The starting design is a nanobody directed at the putative cellobiose specific transporter phosphotransferase IIB component from Sodalis.

Starting binder: QVQLQESGGGLVQAGGSLRLSCATSTHLSDNYTMAWFRQAPGKEREFVAVLVFSSGGTDYANSVKNRFTISRDNAKNTVYLQMNSLKPEDTAVYYCAAGNSWYGNVRPGRYANWGQGTQVTVSS

Target: MTKILICCISGTTATMLAKKINKLARDQNRDIITSATGQDNFAIAAPLYDAFLIGPHITYKLNYFSSLIPDHKPIKVINGSDYITMNAEKILNDFIAGQTPVS

Predicted starting complex, target first:
Amino acid sequence: MTKILICCISGTTATMLAKKINKLARDQNRDIITSATGQDNFAIAAPLYDAFLIGPHITYKLNYFSSLIPDHKPIKVINGSDYITMNAEKILNDFIAGQTPVS
Amino acid sequence: QVQLQESGGGLVQAGGSLRLSCATSTHLSDNYTMAWFRQAPGKEREFVAVLVFSSGGTDYANSVKNRFTISRDNAKNTVYLQMNSLKPEDTAVYYCAAGNSWYGNVRPGRYANWGQGTQVTVSS
Repeated sequence: MTKILICCISGTTATMLAKKINKLARDQNRDIITSATGQDNFAIAAPLYDAFLIGPHITYKLNYFSSLIPDHKPIKVINGSDYITMNAEKILNDFIAGQTPVS
Repeated sequence: QVQLQESGGGLVQAGGSLRLSCATSTHLSDNYTMAWFRQAPGKEREFVAVLVFSSGGTDYANSVKNRFTISRDNAKNTVYLQMNSLKPEDTAVYYCAAGNSWYGNVRPGRYANWGQGTQVTVSS
């Protein structure tokens, strides 16, 4: 089970996106679960997760967010157009394509 | 294989400005992140600035915030670091780096492609 945390400004958009991604993951039989948070709760939530997706409008906090997670855990800023259109399929497929198999 | 080449380094007095350039051998897709790092003698390579291609967003180390600006010219396959209000503490070899966005955070070990570096020396 890979646990993904999506972070945006308030968490509202991230919550909607997480629901779409979770439905796709279930439909594809993928061992992935996604949760959402706002930027103010990232530090508290981050230890519970394996990978991190950052909303494009808070890219300016990337250094701060990276400092709160172990170096081995991946973090990515979501593509701006994919985020605006809520393209959950592209976002999930990009995550899967970017993963290094765990040995 | 993406090759990166830095240029624009040199000697400058404190308070001065320099613009570093990092040319890439090919056009880099929106899946890339590019960053500048620097290394002073006897110190670890440290993060300076990052540009995330997919969002157009940037971030900076606290020590350079409001003085340095990272930018991109897609037509020229080049990323820039505009360095203003330079201090002696900014003296270092500056490296550009490019990586796939998933592991291209602010950590130097996450970047697969590096330039050879350009020296910046800031005299007091």

All structures and binding changes here are computed by a prediction model, not measured. Numbering is sequential along each chain, with no antibody scheme.

In the binder's CDR2 loop, V52 rests on target T59 and V77, S54 meets target N79 and G80, S55 hydrogen-bonds to target T59, and D59 bonds to the target backbone at L62 and N63. In CDR3, W102 nestles among target L53, P74, I75, K76 and F95, while R107 forms a salt bridge with target D71. Framework residue F47 leans on target N63. All substitutions are in the binder, each made on the running best.

## Round 1: N31D, S54G

Q: How do N31D and S54G alter the interaction with the target?

A: The predicted interaction is greatly enhanced, and both carry forward. G54 gives up serine's packing on target N79 but keeps the backbone hydrogen bond to target G80, which glycine's flexibility may accommodate more easily. Binder position 31, previously without a steady contact, now puts a negative charge near target D94, normally a drawback, and binder D59 stops packing on target N63. These contacts do not explain the gain, and neither substitution can take sole credit.

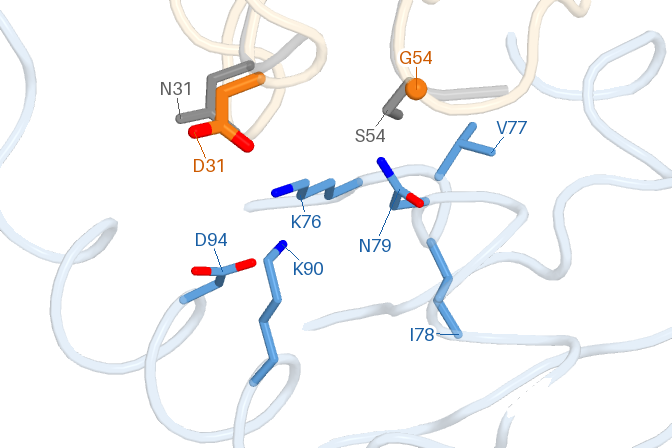
S54G and N31D, with old side chains in gray, new ones in orange, and target residues including N79 and D94 in blue. Each close-up shows one of several predicted models, with close polar atoms joined by dashes; the text goes by what most predictions agree on, which may be fewer bonds.

## Round 2: D59E, V106Y

Q: How does the D59E, V106Y variant stack up against the running best?

A: Far behind it in predicted binding, with no reliable placement on the target. Binder D59 bonds to the backbone of target L62 and N63, and binder V106 also touches that N63. Both replacements are larger, so either might crowd this patch.

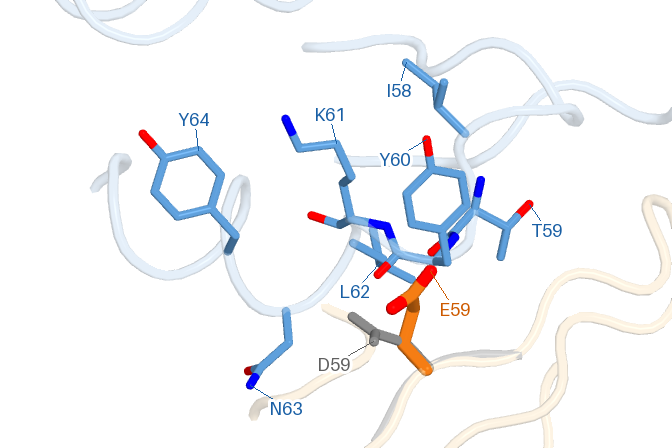
D59E laid onto the earlier design's pose, beside target Y60, L62 and N63.

## Round 3: N105F

Q: Is N105F neutral as far as binding goes?

A: No, it is predicted to be very detrimental. Binder N105 lies against target L62 in the running best, while the variant finds no dependable pose. A hydrophobic partner for leucine looks sensible, but the ring may be too bulky here.

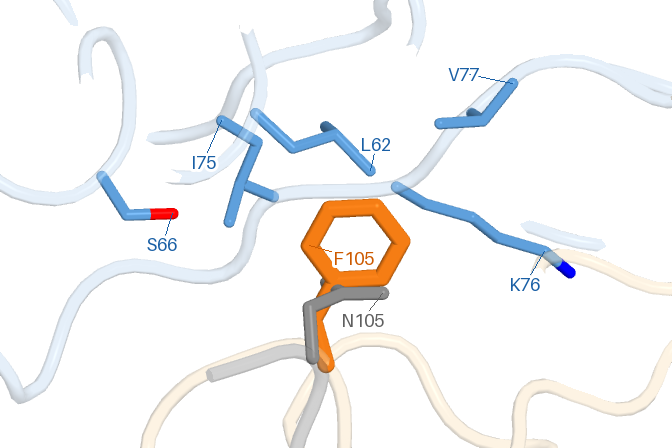
N105F near target L62, S66 and I75.

## Round 4: Y103E, R107F

Q: What do Y103E and R107F do to the interaction?

A: The modelled interaction is sharply diminished, and the pose becomes uncertain. Binder Y103 normally rests on target P74, and R107 pairs with target D71. Phenylalanine cannot form that salt bridge, a plausible cause, though the new glutamate could contribute.

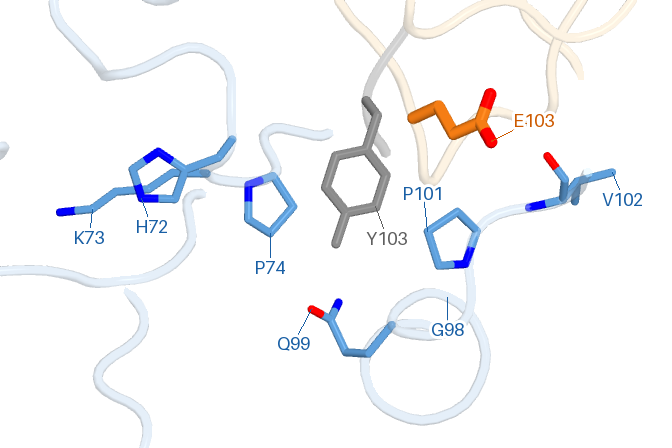
Y103E overlaid on the earlier design's pose, near target H72, K73 and P74.

## Round 5: V50P, Y103R

Q: Where does the V50P, Y103R variant stand against the running best?

A: Far behind it, by prediction, with no trustworthy complex. Beforehand, binder V50 only grazes target L62, and Y103 lies on target P74. Proline removes a backbone hydrogen-bond donor and may distort the strand leading into CDR2, but its effect cannot be separated from the arginine's.

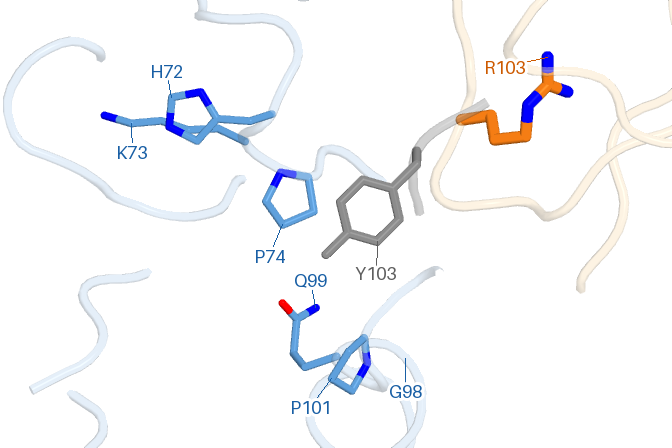
Y103R with target H72, K73 and P74.

## Round 6: D30Q, D59N

Q: Are D30Q and D59N together a neutral change?

A: No, computed binding suffers badly, and no clear pose emerges. Binder D30 merely brushes target N79, so suspicion falls more on binder D59. Its charged carboxylate probably accepts hydrogen bonds from the target backbone at L62 and N63 better than a neutral amide would.

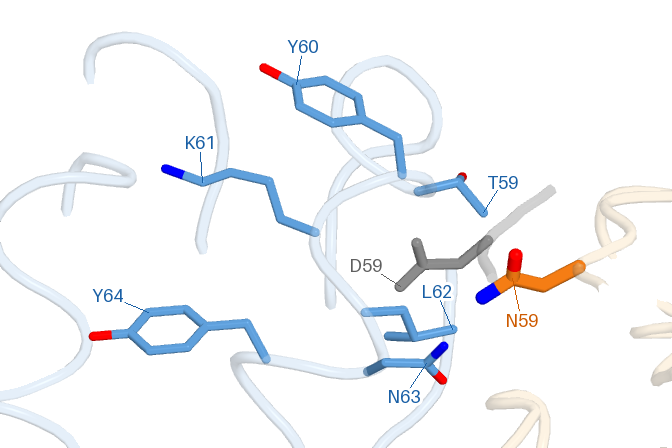
D59N beside target Y60, K61, L62 and N63.

## Round 7: V106I, P108S

Q: How do V106I and P108S alter the interaction?

A: It is predicted to be much diminished, leaving the binder's position unresolved. In the running best, V106 touches target N63, and binder P108 has no lasting contact. Isoleucine may fit poorly, or losing proline may loosen the loop beside binder R107.

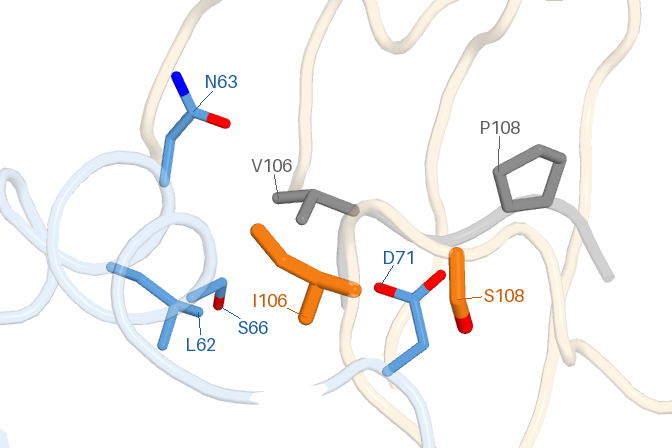
V106I and P108S with target N63, S66 and D71.

## Round 8: Y103V, R110Q

Q: How does the Y103V, R110Q variant compare with the running best?

A: It trails far behind in the prediction and cannot be placed reliably. It removes the ring that meets target P74 and an arginine that skims target D71 and H72. Less positive charge near that aspartate might matter, but such modest contacts do not explain so large a drop.

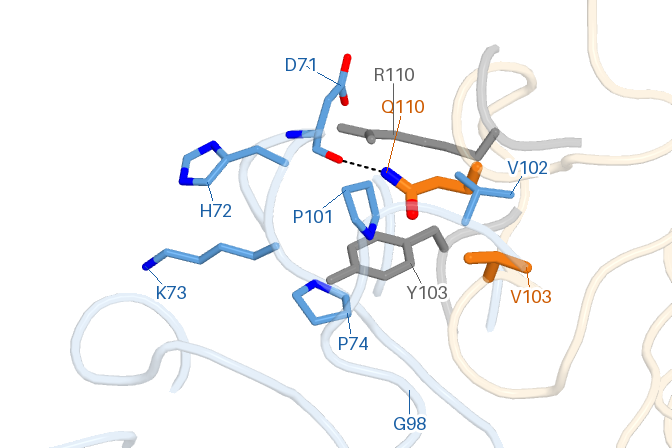
Y103V and R110Q near target D71, H72 and P74.

## Round 9: D59Y, S101E

Q: Is the pairing of D59Y and S101E neutral for binding?

A: No, it is highly detrimental in the model, with no convincing pose. Binder S101 sits against target K76, so glutamate could in principle add a salt bridge. Any such benefit may be outweighed by replacing the compact, backbone-bonding D59 with a large ring.

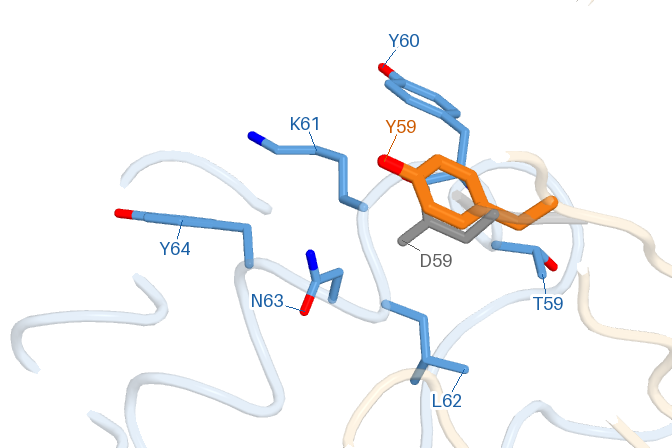
D59Y next to target Y60, L62 and N63.

## Round 10: R107N

Q: What effect does R107N have on the interaction?

A: The predicted interaction is greatly diminished. Arginine packs against target D71 and forms a salt bridge with it, whereas the short, neutral asparagine scarcely reaches it. Binder D59 regains packing on target N63 without making up the loss. This lone substitution suggests that arginine's charge and reach matter.

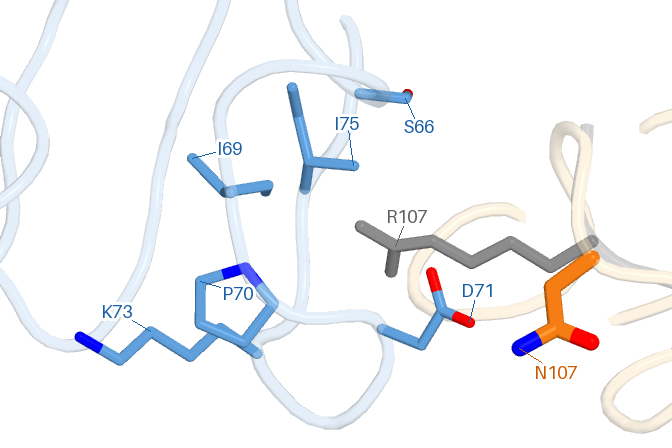
R107N with target I69, P70 and D71.

## Round 11: T58S

Q: How does T58S stack up against the running best?

A: Ahead of it in predicted binding, so it carries forward. Threonine and serine both only graze target T59 and Y60. Elsewhere, the like-charge approach of binder D31 to target D94 disappears. Dropping a methyl group may let the binder settle differently, though the local contacts offer no explanation.

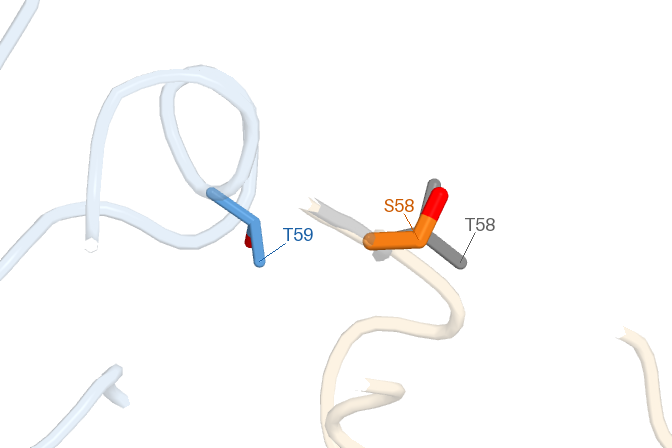
T58S beside target T59.

## Round 12: V52I, G57N

Q: Do V52I and G57N leave binding unchanged?

A: No, modelled binding falls steeply, and the pose is no longer well defined. Binder V52 fits against target T59 and V77, and binder G57 lightly touches the same T59. Both substitutions add bulk where there may be little room.

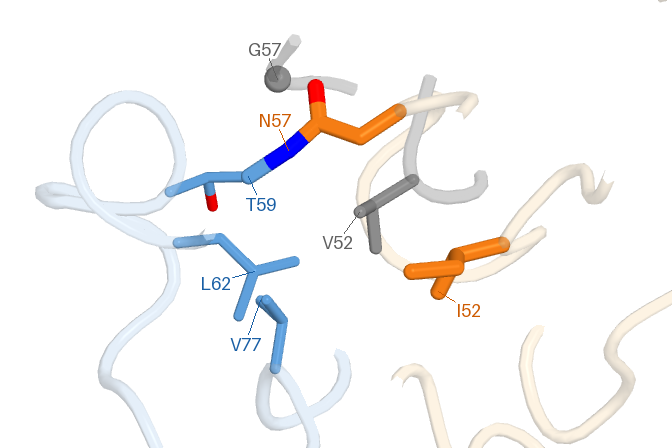
V52I and G57N with target T59, L62 and V77.

## Round 13: G54S, S55T

Q: How do G54S and S55T alter the interaction?

A: It is diminished in the prediction. Like serine, binder T55 packs against target P56 and bonds to target T59. The restored S54 touches target N79 again, but the backbone bond to target G80 is lost. Since S54 makes that bond in the starting design, its altered neighbours may share responsibility.

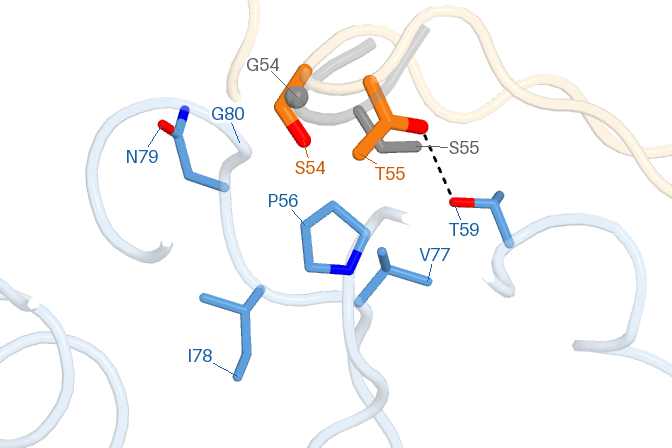
S55T and G54S near target P56, T59, N79 and G80.

## Round 14: S58T, Y103K

Q: Where does the S58T, Y103K variant fall relative to the running best?

A: Behind it in computed binding. K103 loses tyrosine's contact with target P74, although binder V106 gains packing on target L62 and R107 bonds to the backbone of target S66. Position 58 still just brushes target T59 and Y60. Because S58T undoes the gain of round 11, lysine need not be the cause.

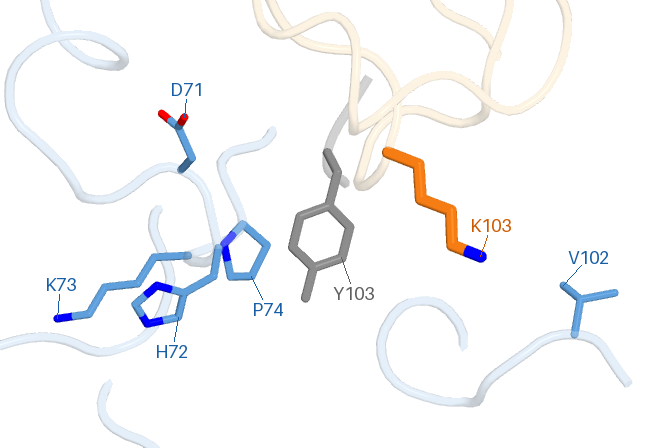
Y103K near target H72, K73 and P74.

## Round 15: S55I, W102F

Q: Are S55I and W102F neutral as far as binding goes?

A: No, they are predicted to be very harmful, and no credible pose remains. Isoleucine lacks the hydroxyl that binder S55 offers target T59. Phenylalanine probably fills less of the space W102 occupies among target L53, P74, I75, K76 and F95. Either loss could be responsible.

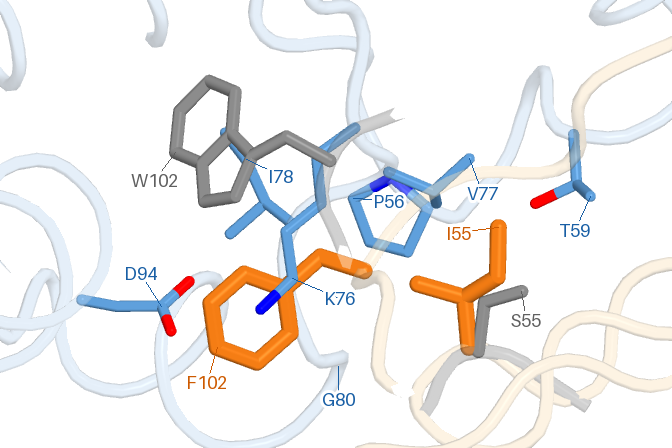
W102F and S55I laid onto the earlier design's pose, with target P56, T59, K76 and D94.

## Round 16: T33N, Y103N

Q: What do T33N and Y103N do to the interaction?

A: The predicted interaction is enhanced, and both carry forward. Binder position 33 has no steady target contact before or after, and N103 gives up tyrosine's packing on target P74. That packing appears dispensable here, but the contacts reveal neither the reason for the gain nor which substitution supplies it.

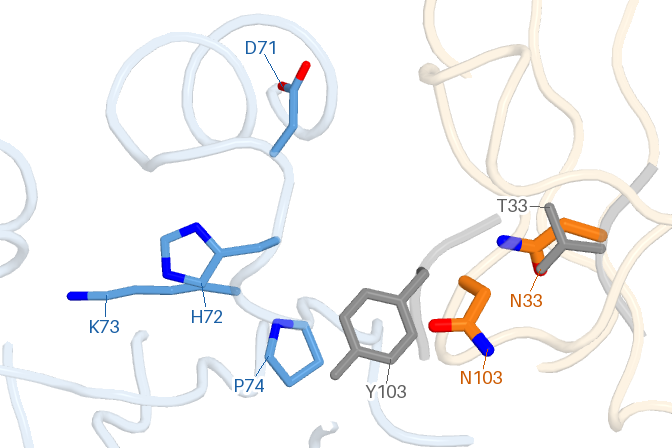
Y103N and T33N with target D71, H72, K73 and P74.

## Round 17: S55H

Q: How does S55H measure up against the running best?

A: Far behind it in modelled binding. Serine packs against target P56 and hydrogen-bonds to target T59, while histidine only skims target P56 and G80. A new backbone bond from binder G56 to target T59 does not compensate. The ring is probably too large for serine's niche.

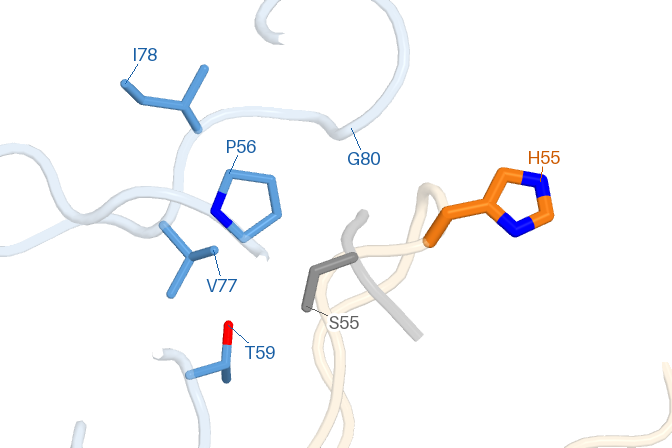
S55H beside target P56, T59 and G80.

## The final design and what the target wants

The overall best comes from round 16. It carries N31D, T33N, S54G, T58S and Y103N, has a confidently modelled interface, and is predicted to bind far better than the start.

Final binder: QVQLQESGGGLVQAGGSLRLSCATSTHLSDDYNMAWFRQAPGKEREFVAVLVFGSGGSDYANSVKNRFTISRDNAKNTVYLQMNSLKPEDTAVYYCAAGNSWNGNVRPGRYANWGQGTQVTVSS

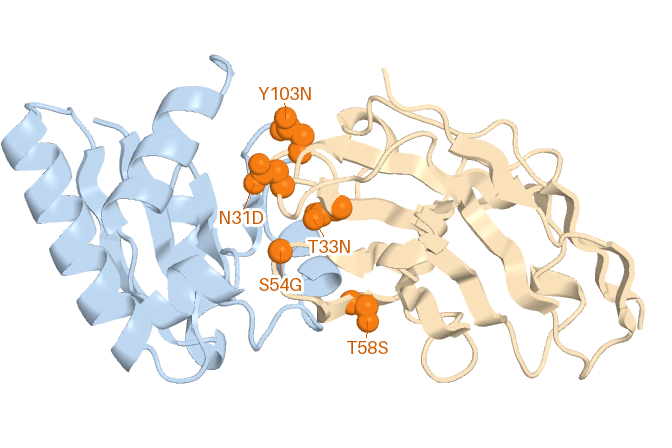
The final complex, with the target pale blue, the binder pale orange, and side chains that differ from the start as orange spheres.

In CDR3, the predictions favor a long, positive R107, which pairs with target D71 and bonds to the surrounding backbone. They also favor keeping the large aromatic W102, set among target L53, P74, I75, K76 and F95 and now bonded to target D94. Nearby, a small polar S101 bonds to target K76, and a compact V106 joins framework F47 against target N63.

In CDR2, they favor a small hydroxyl at S55 for target P56 and T59, a short acidic D59 for the backbone of target L62 and N63, and a modest hydrophobic V52 against target T59 and V77. Glycine at 54 and serine at 58 keep this loop slim. The evidence is most direct for binder positions 55, 58, 105 and 107, each changed alone, while the rest comes from contacts and paired substitutions.

The predictions argue against bulky rings at binder positions 55 and 105, against losing arginine at 107 and, less directly, against replacing D59. They favor preserving the main anchors and making modest substitutions around them.